The target is a bacteriophage protein from Burkholderiaceae, or possibly one domain of it. The site is a mostly helical surface, where hydrophobic side chains lie among charged ones.

Target sequence: MIRTLPQPFVDALAVLDASIDSRNESLLDVLASIVHPDMICSLFDVCALEAEAKRVALRCIDYALTSGLDAEQSAALFAVIEPKIAGRF

The binder is a nanobody, with binding loops CDR1, CDR2 and CDR3, numbered here sequentially along its chain.

Starting sequence: QVQLQESGGGLVQAGGSLRLSCAVSGSVSHIHAYGWYRQAPGKQREFVASILSEDLTLYRDSVKGRFTISRDNAKNTVYLQMNSLKPEDTAVYYCNAASIELEAELERDTYWGQGTQVTVSS

Computed backbone of the complex, before any changes:
Amino acid sequence: MIRTLPQPFVDALAVLDASIDSRNESLLDVLASIVHPDMICSLFDVCALEAEAKRVALRCIDYALTSGLDAEQSAALFAVIEPKIAGRF
Amino acid sequence: QVQLQESGGGLVQAGGSLRLSCAVSGSVSHIHAYGWYRQAPGKQREFVASILSEDLTLYRDSVKGRFTISRDNAKNTVYLQMNSLKPEDTAVYYCNAASIELEAELERDTYWGQGTQVTVSS
């Protein structure tokens, strides 16, 4: 399967890459909770996101609930975000 | 394969305005984000603004309300309108482009222009 991620997730990765001065860790948690069954995200933390990051998070959730990601897309996305989560430790 | 050329930098007094342009050429079909970064002497390069989709723009907090990123797809050009400039905005400004592609794994690349100097005098 050779393709790109659905647009909301491409946008989310770009937000994470661009947000050096206002890094949004909660967006990482949103993505992780979408692609990994053991990961969770608090809606309180989603509410605290900056407006643009929150809009992207909502689009990702909507896509995940209405269309869904396949297993390869989910695994590929998790592989990118997992080091970012781990890098906090 | 993707080339970025910045222009529009220069010397301006505090409170003034400049408009930076970034001409994009080459193979752009896989580009999903354009942005502006800046680097002052002795500091790390920092994010300024990004345009992701037509409805989604991002800004560093210190430039919100003063800077506007936009894109003209017909001209393959990205703009940064900088108003109410302050001396702390002095830096080399870089245009960048990011691509993302899923093949077995997610492949991500970043392309940079060579930069344009912006100097804001008090």

Every structure and binding effect here is predicted from modelled interfaces, not measured. Each candidate adds substitutions to the incumbent, the best binder so far, and is compared with it.

Does L52I/L56Y favour or disfavour binding? Both CDR2 leucines touch target Asp11, with Leu52 also on Ala14 and Leu56 on Glu52. The pair is predicted to disfavour it strongly. No reliable binding position emerges, perhaps because the new shapes crowd the target's helices.

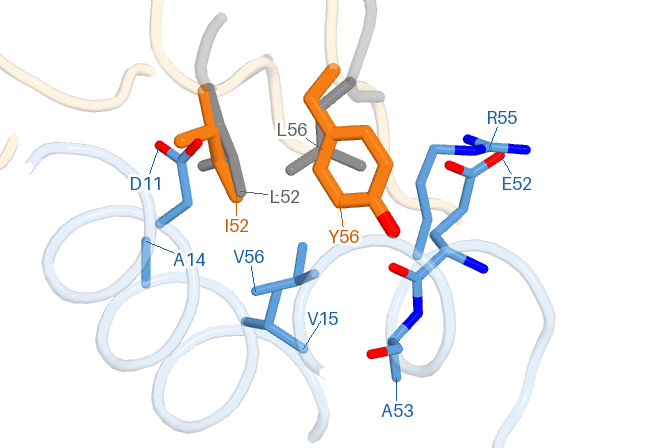
L52I/L56Y on the incumbent's pose near target Asp11, Ala14 and Glu52, with old side chains gray, new ones orange and target residues blue. In every panel, a dashed line is a polar contact in that particular model; some don't hold up in repeat predictions, and the text doesn't count them.

How does E103S/L106I rate? In CDR3, Glu103 has no lasting contact, while Leu106 rests on target Leu5, Ala76 and Val80. Neutral, by prediction, so the incumbent stays. Ser103 remains free, and Ile106 adds target Leu13 and Leu77. Binder Asp61 gains a salt bridge to Arg23, but Ile100 loses its backbone hydrogen bond to Thr4, so gains and losses may cancel.

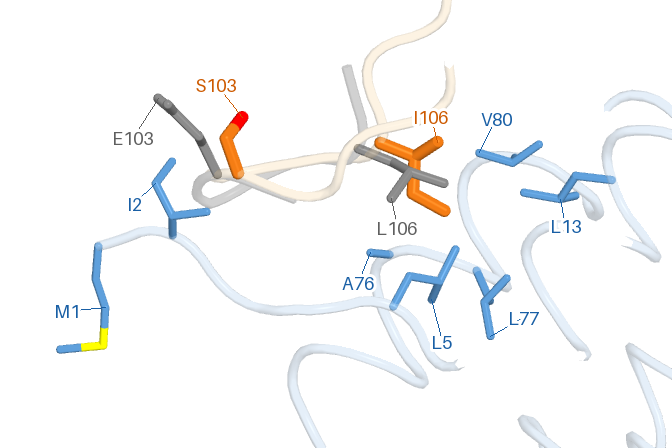
E103S/L106I beside target Leu5, Leu13, Leu77 and Val80.

Does H32N/L102Y/E103G affect binding? CDR1's His32 touches target Val10. CDR3's Leu102 pairs backbones with target Arg3 and lies against Arg3, Thr4 and Gln73, while Glu103 is free. It seems to: predicted binding weakens sharply. The placement becomes uncertain; glycine might loosen the loop, but no cause is isolated.

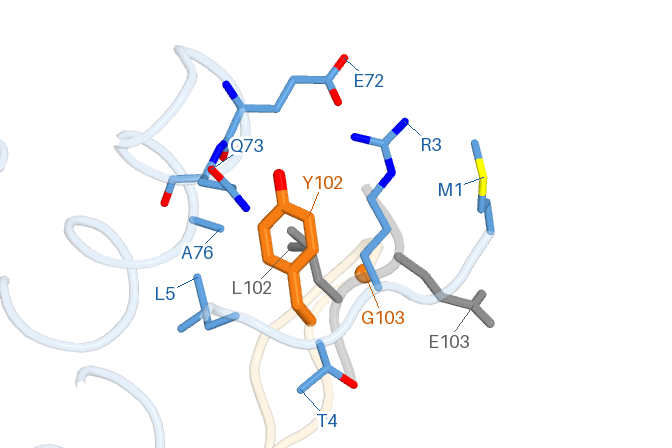
L102Y/E103G beside target Arg3, Thr4 and Gln73.

Is L102K/L106V harmful or helpful? These leucines cover the target's Arg3 region and its hydrophobic patch around Leu5 and Val80. Very harmful, the prediction says. Without a dependable structure, one can only infer that lysine is repelled by Arg3 or that valine is too short.

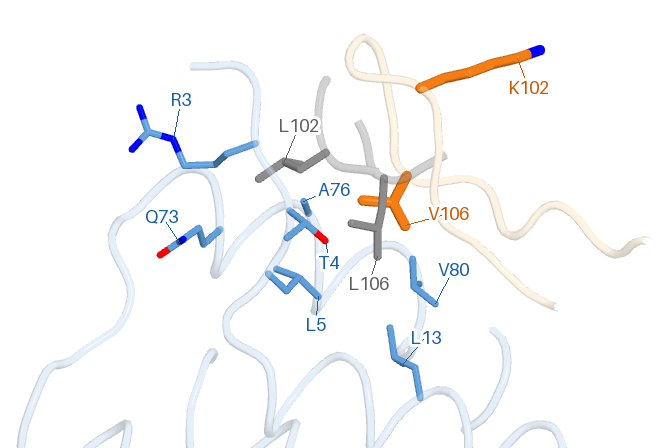
L102K/L106V on the incumbent's pose near target Arg3, Leu5 and Val80.

Is E101D/L102Y/R108V bad news? In CDR3, Glu101 grazes target Arg3 and Thr4 beside Leu102. Arg108 forms a salt bridge with target Asp17 and touches Val80, but sits near the like-charged Lys84. Yes, predicted binding is far worse. No convincing complex forms; valine may give up the salt bridge without filling the space.

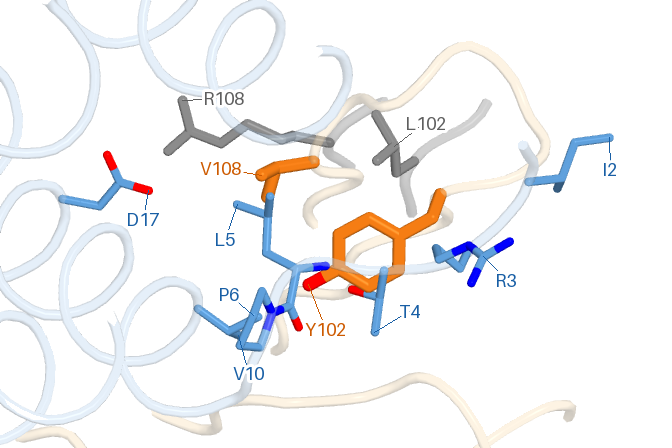
L102Y/R108V on the incumbent's pose near target Arg3, Thr4 and Asp17.

Is H32Y/L106G worth pursuing? His32 meets target Val10, and Leu106 covers the hydrophobic patch. No, it is expected to bind far worse. Its position is unresolved. Glycine removes a hydrophobic side chain entirely, a plausible cost, though tyrosine could contribute.

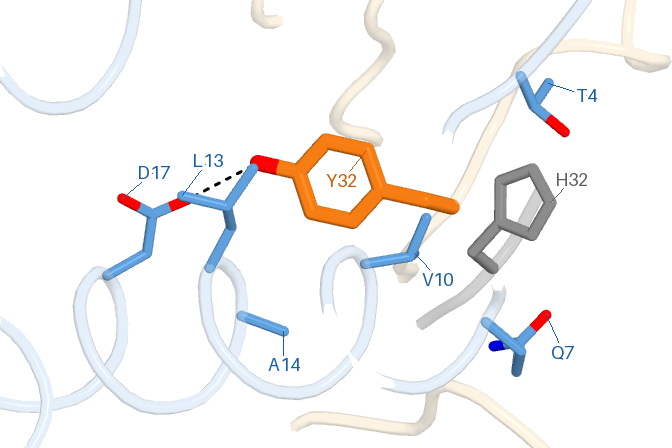
H32Y beside target Gln7, Val10 and Ala14.

Does L52F/L102H favour binding? Leu52 lies on target Asp11 and Ala14, and Leu102 on Arg3, Thr4 and Gln73. It strongly disfavours modelled binding. No trustworthy contacts remain to explain why, though phenylalanine may be too bulky against the helix.

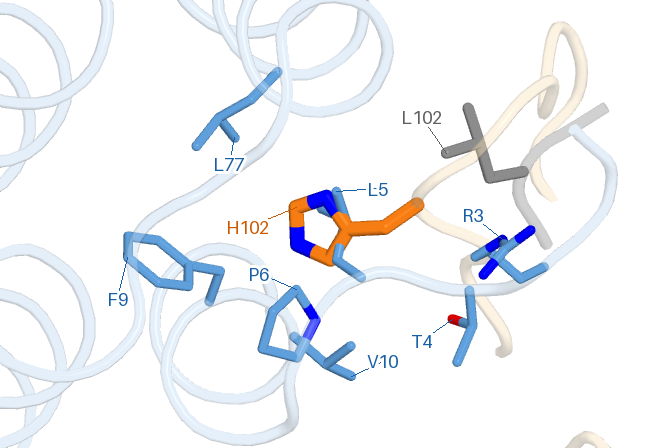
L102H on the incumbent's pose near target Arg3, Thr4 and Leu5.

How does D55S/L56I/L102K rate? CDR2's Asp55 makes no steady contact, Leu56 touches target Asp11 and Glu52, and Leu102 adjoins Arg3. Very harmful, by prediction. The docking is again unreliable, and a second loss involving Lys102 fits the idea of charge repulsion without proving it.

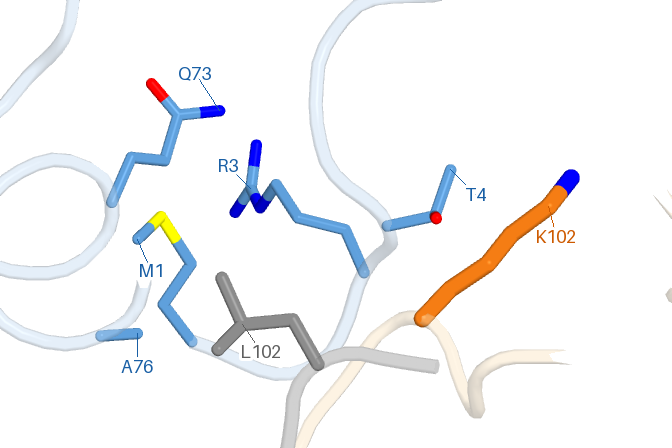
L102K on the incumbent's pose near target Arg3 and Gln73.

Does H32R/L56I/I100F affect binding? His32 and CDR3's Ile100 share target Val10, Ile100 also hydrogen-bonds to Thr4, and Leu56 touches Asp11 and Glu52. It seems to: computed binding falls steeply. The binder finds no clear seat, possibly because two larger side chains compete around Val10.

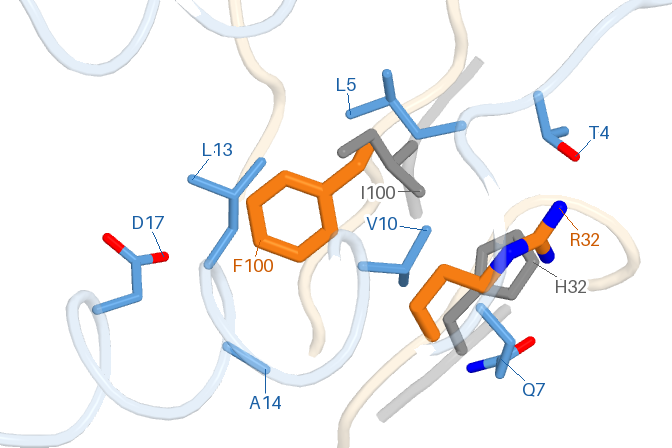
H32R/I100F beside target Thr4, Val10 and Leu13.

Is H32F/L52K/L102E harmful or helpful? The original residues touch target Val10, Asp11 and Arg3, respectively, among others. Very harmful, apparently, in the model. No credible arrangement appears. Lysine and glutamate look complementary to Asp11 and Arg3, but the leucines' packing may matter more.

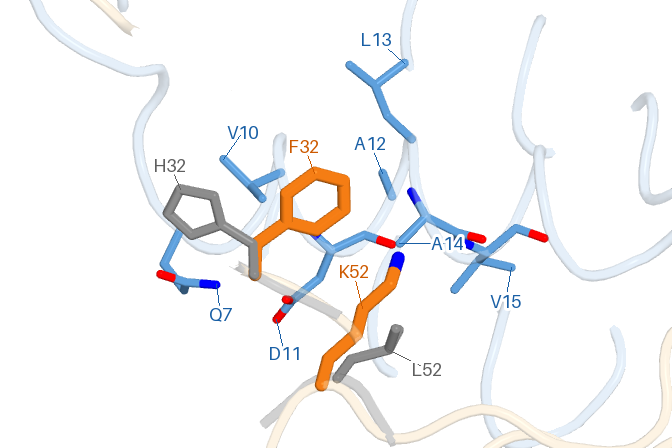
H32F/L52K on the incumbent's pose near target Val10, Asp11 and Ala14.

Is A33M/T57N bad news? CDR1's Ala33 only brushes target Ala14, as CDR2's Thr57 does Glu52. Yes, predicted binding is worse, though the drop is less severe. The complex is uncertain, and such light original contacts explain little; methionine may lack room.

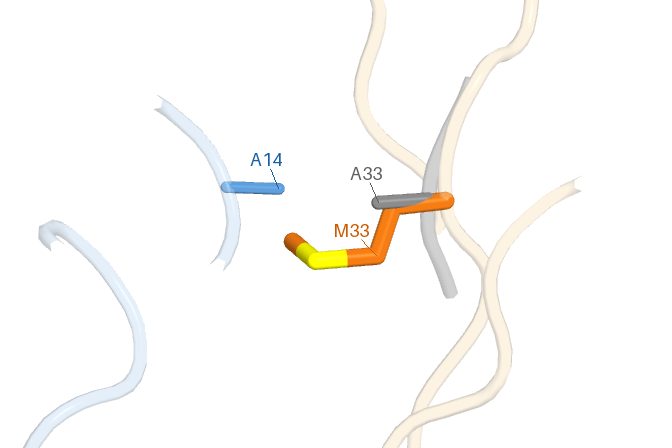
A33M beside target Ala14.

Is L52F/T57H/E103V worth pursuing? Leu52 rests on target Asp11 and Ala14, Thr57 skims Glu52, and Glu103 is free. No, it is predicted to bind far worse. It has no settled placement, and Phe52 is again a suspect, though never tested alone.

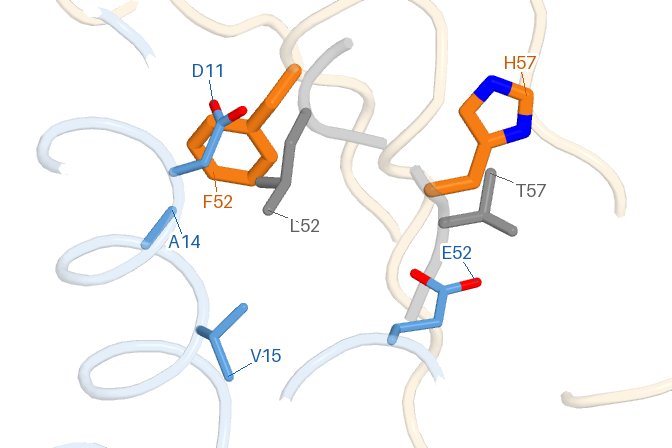
L52F/T57H beside target Asp11, Ala14 and Glu52.

Does L102Y/L106I favour binding? Leu102 contacts target Arg3, Thr4 and Gln73, and Leu106 contacts Leu5, Ala76 and Val80. It favours predicted binding, and this candidate becomes the incumbent.

Tyr102 keeps the old contacts, adds target Leu5 and Ala76, and hydrogen-bonds to the backbone of Glu72. Ile106 adds Leu77. As in the earlier Ile106 candidate, the Asp61 salt bridge appears and Ile100's hydrogen bond goes. That candidate was neutral, which points toward tyrosine's broad ring and hydroxyl, although Tyr102 has also lost twice with other partners.

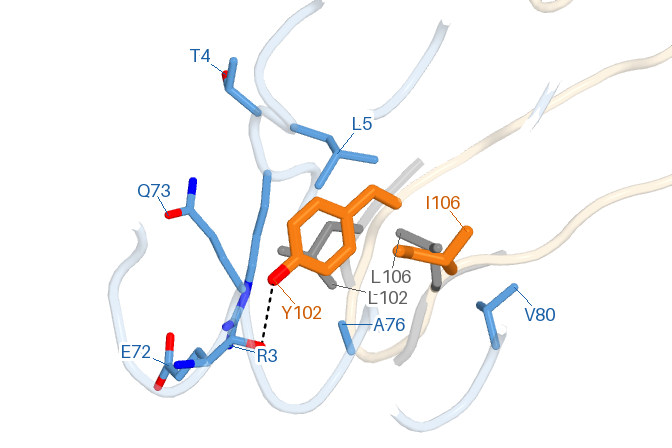
L102Y/L106I beside target Arg3, Leu5, Glu72, Ala76 and Val80.

How does E54S/A98L/R108F/T110N rate? CDR2's Glu54 and CDR3's Ala98 and Thr110 have no stable contacts, while Arg108 pairs with target Asp17 near Lys84. Beneficial, by prediction, and all four join the incumbent.

Ser54 hydrogen-bonds to target Asp11, Leu98 settles on Ala14 and Asp17, Phe108 covers Leu13, Asp17 and Val80, and Asn110 just reaches Asp17. Added packing and relief from repulsion near Lys84 plausibly outweigh the lost salt bridge, but the credit cannot be divided.

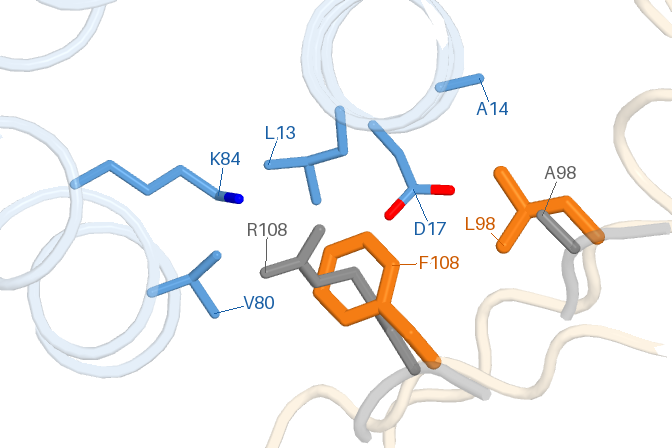
A98L/R108F beside target Leu13, Ala14, Asp17, Val80 and Lys84.

Does H32N/L56T/A104G affect binding? His32 touches target Val10, Leu56 now touches just Glu52, and CDR3's Ala104 has no regular partner. It seems to: predicted binding improves, and the three are carried forward.

Asn32 and Thr56 keep those contacts, Gly104 grazes target Ala76, and binder Leu52 loses Ala14. The contacts do not explain the gain, though a small polar threonine may suit Glu52. Asn32 also appeared in an earlier loss, so context seems to matter.

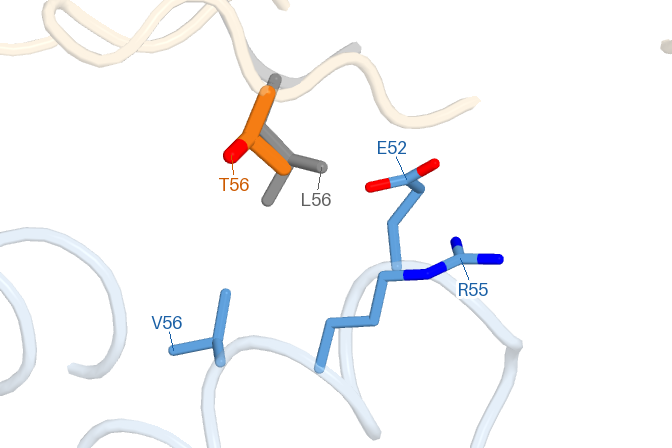
L56T beside target Glu52, Arg55 and Val56.

Is L52I/L58D/F108W harmful or helpful? Leu52 touches target Asp11, CDR2's Leu58 covers Val15, and Phe108 spans Leu13, Asp17 and Val80. Very harmful, the model suggests, so the incumbent stays.

Ile52 regains target Ala14, but Asp58 leaves Val15 and only skims Ser19 and Asn24. Trp108 keeps just Val80, and binder Asn110 loses a hydrogen bond to Asp17. Uncovering hydrophobic surface probably contributes, and tryptophan may fit less well than phenylalanine.

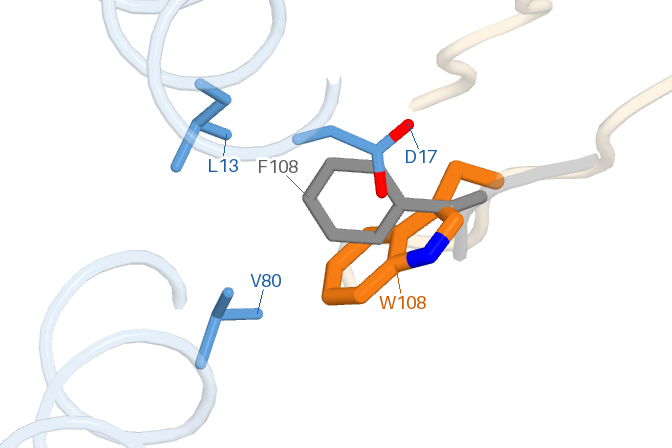
F108W beside target Leu13, Asp17 and Val80.

The best design carries H32N/E54S/L56T/A98L/L102Y/A104G/L106I/R108F/T110N. It is predicted to bind far better than the start, with moderate confidence in its interface.

Final sequence: QVQLQESGGGLVQAGGSLRLSCAVSGSVSHINAYGWYRQAPGKQREFVASILSSDTTLYRDSVKGRFTISRDNAKNTVYLQMNSLKPEDTAVYYCNALSIEYEGEIEFDNYWGQGTQVTVSS

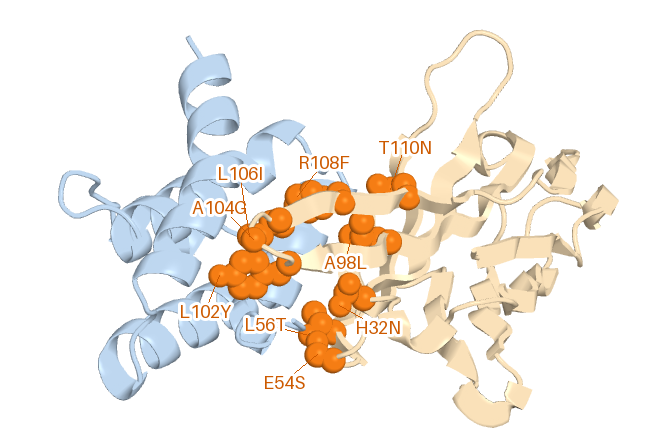
The final complex, with the target pale blue, the binder pale orange and side chains changed from the start as orange spheres.

The predictions favour a largely hydrophobic CDR3 spread across the target's helices. Binder Tyr102 packs along target Arg3 to Leu5 and hydrogen-bonds to the backbone of Glu72 and Gln73. Ile106 covers Leu5, Leu13, Ala76, Leu77 and Val80, while Leu98, Ile100 and Phe108 extend the packing over Leu13, Ala14 and Asp17. Outside CDR3, the models favour keeping Leu52 on target Asp11, Leu58 on Val15, and framework Phe47 on Ala18 and Ile20.

Compact polar residues suit the remaining contacts: binder Asn32 by Val10, Ser53 by Gln7, Ser54 by Asp11, Thr56 by Glu52 and Asn110 by Asp17. Framework Asp61 and Lys64 supply salt bridges to target Arg23 and Glu50.

The predictions discourage bulky residues at binder position 32, replacing Leu52, charge at 58 or 102, shrinking 106, and valine or tryptophan at 108. Each was tried only alongside other substitutions, so these cautions remain inferences.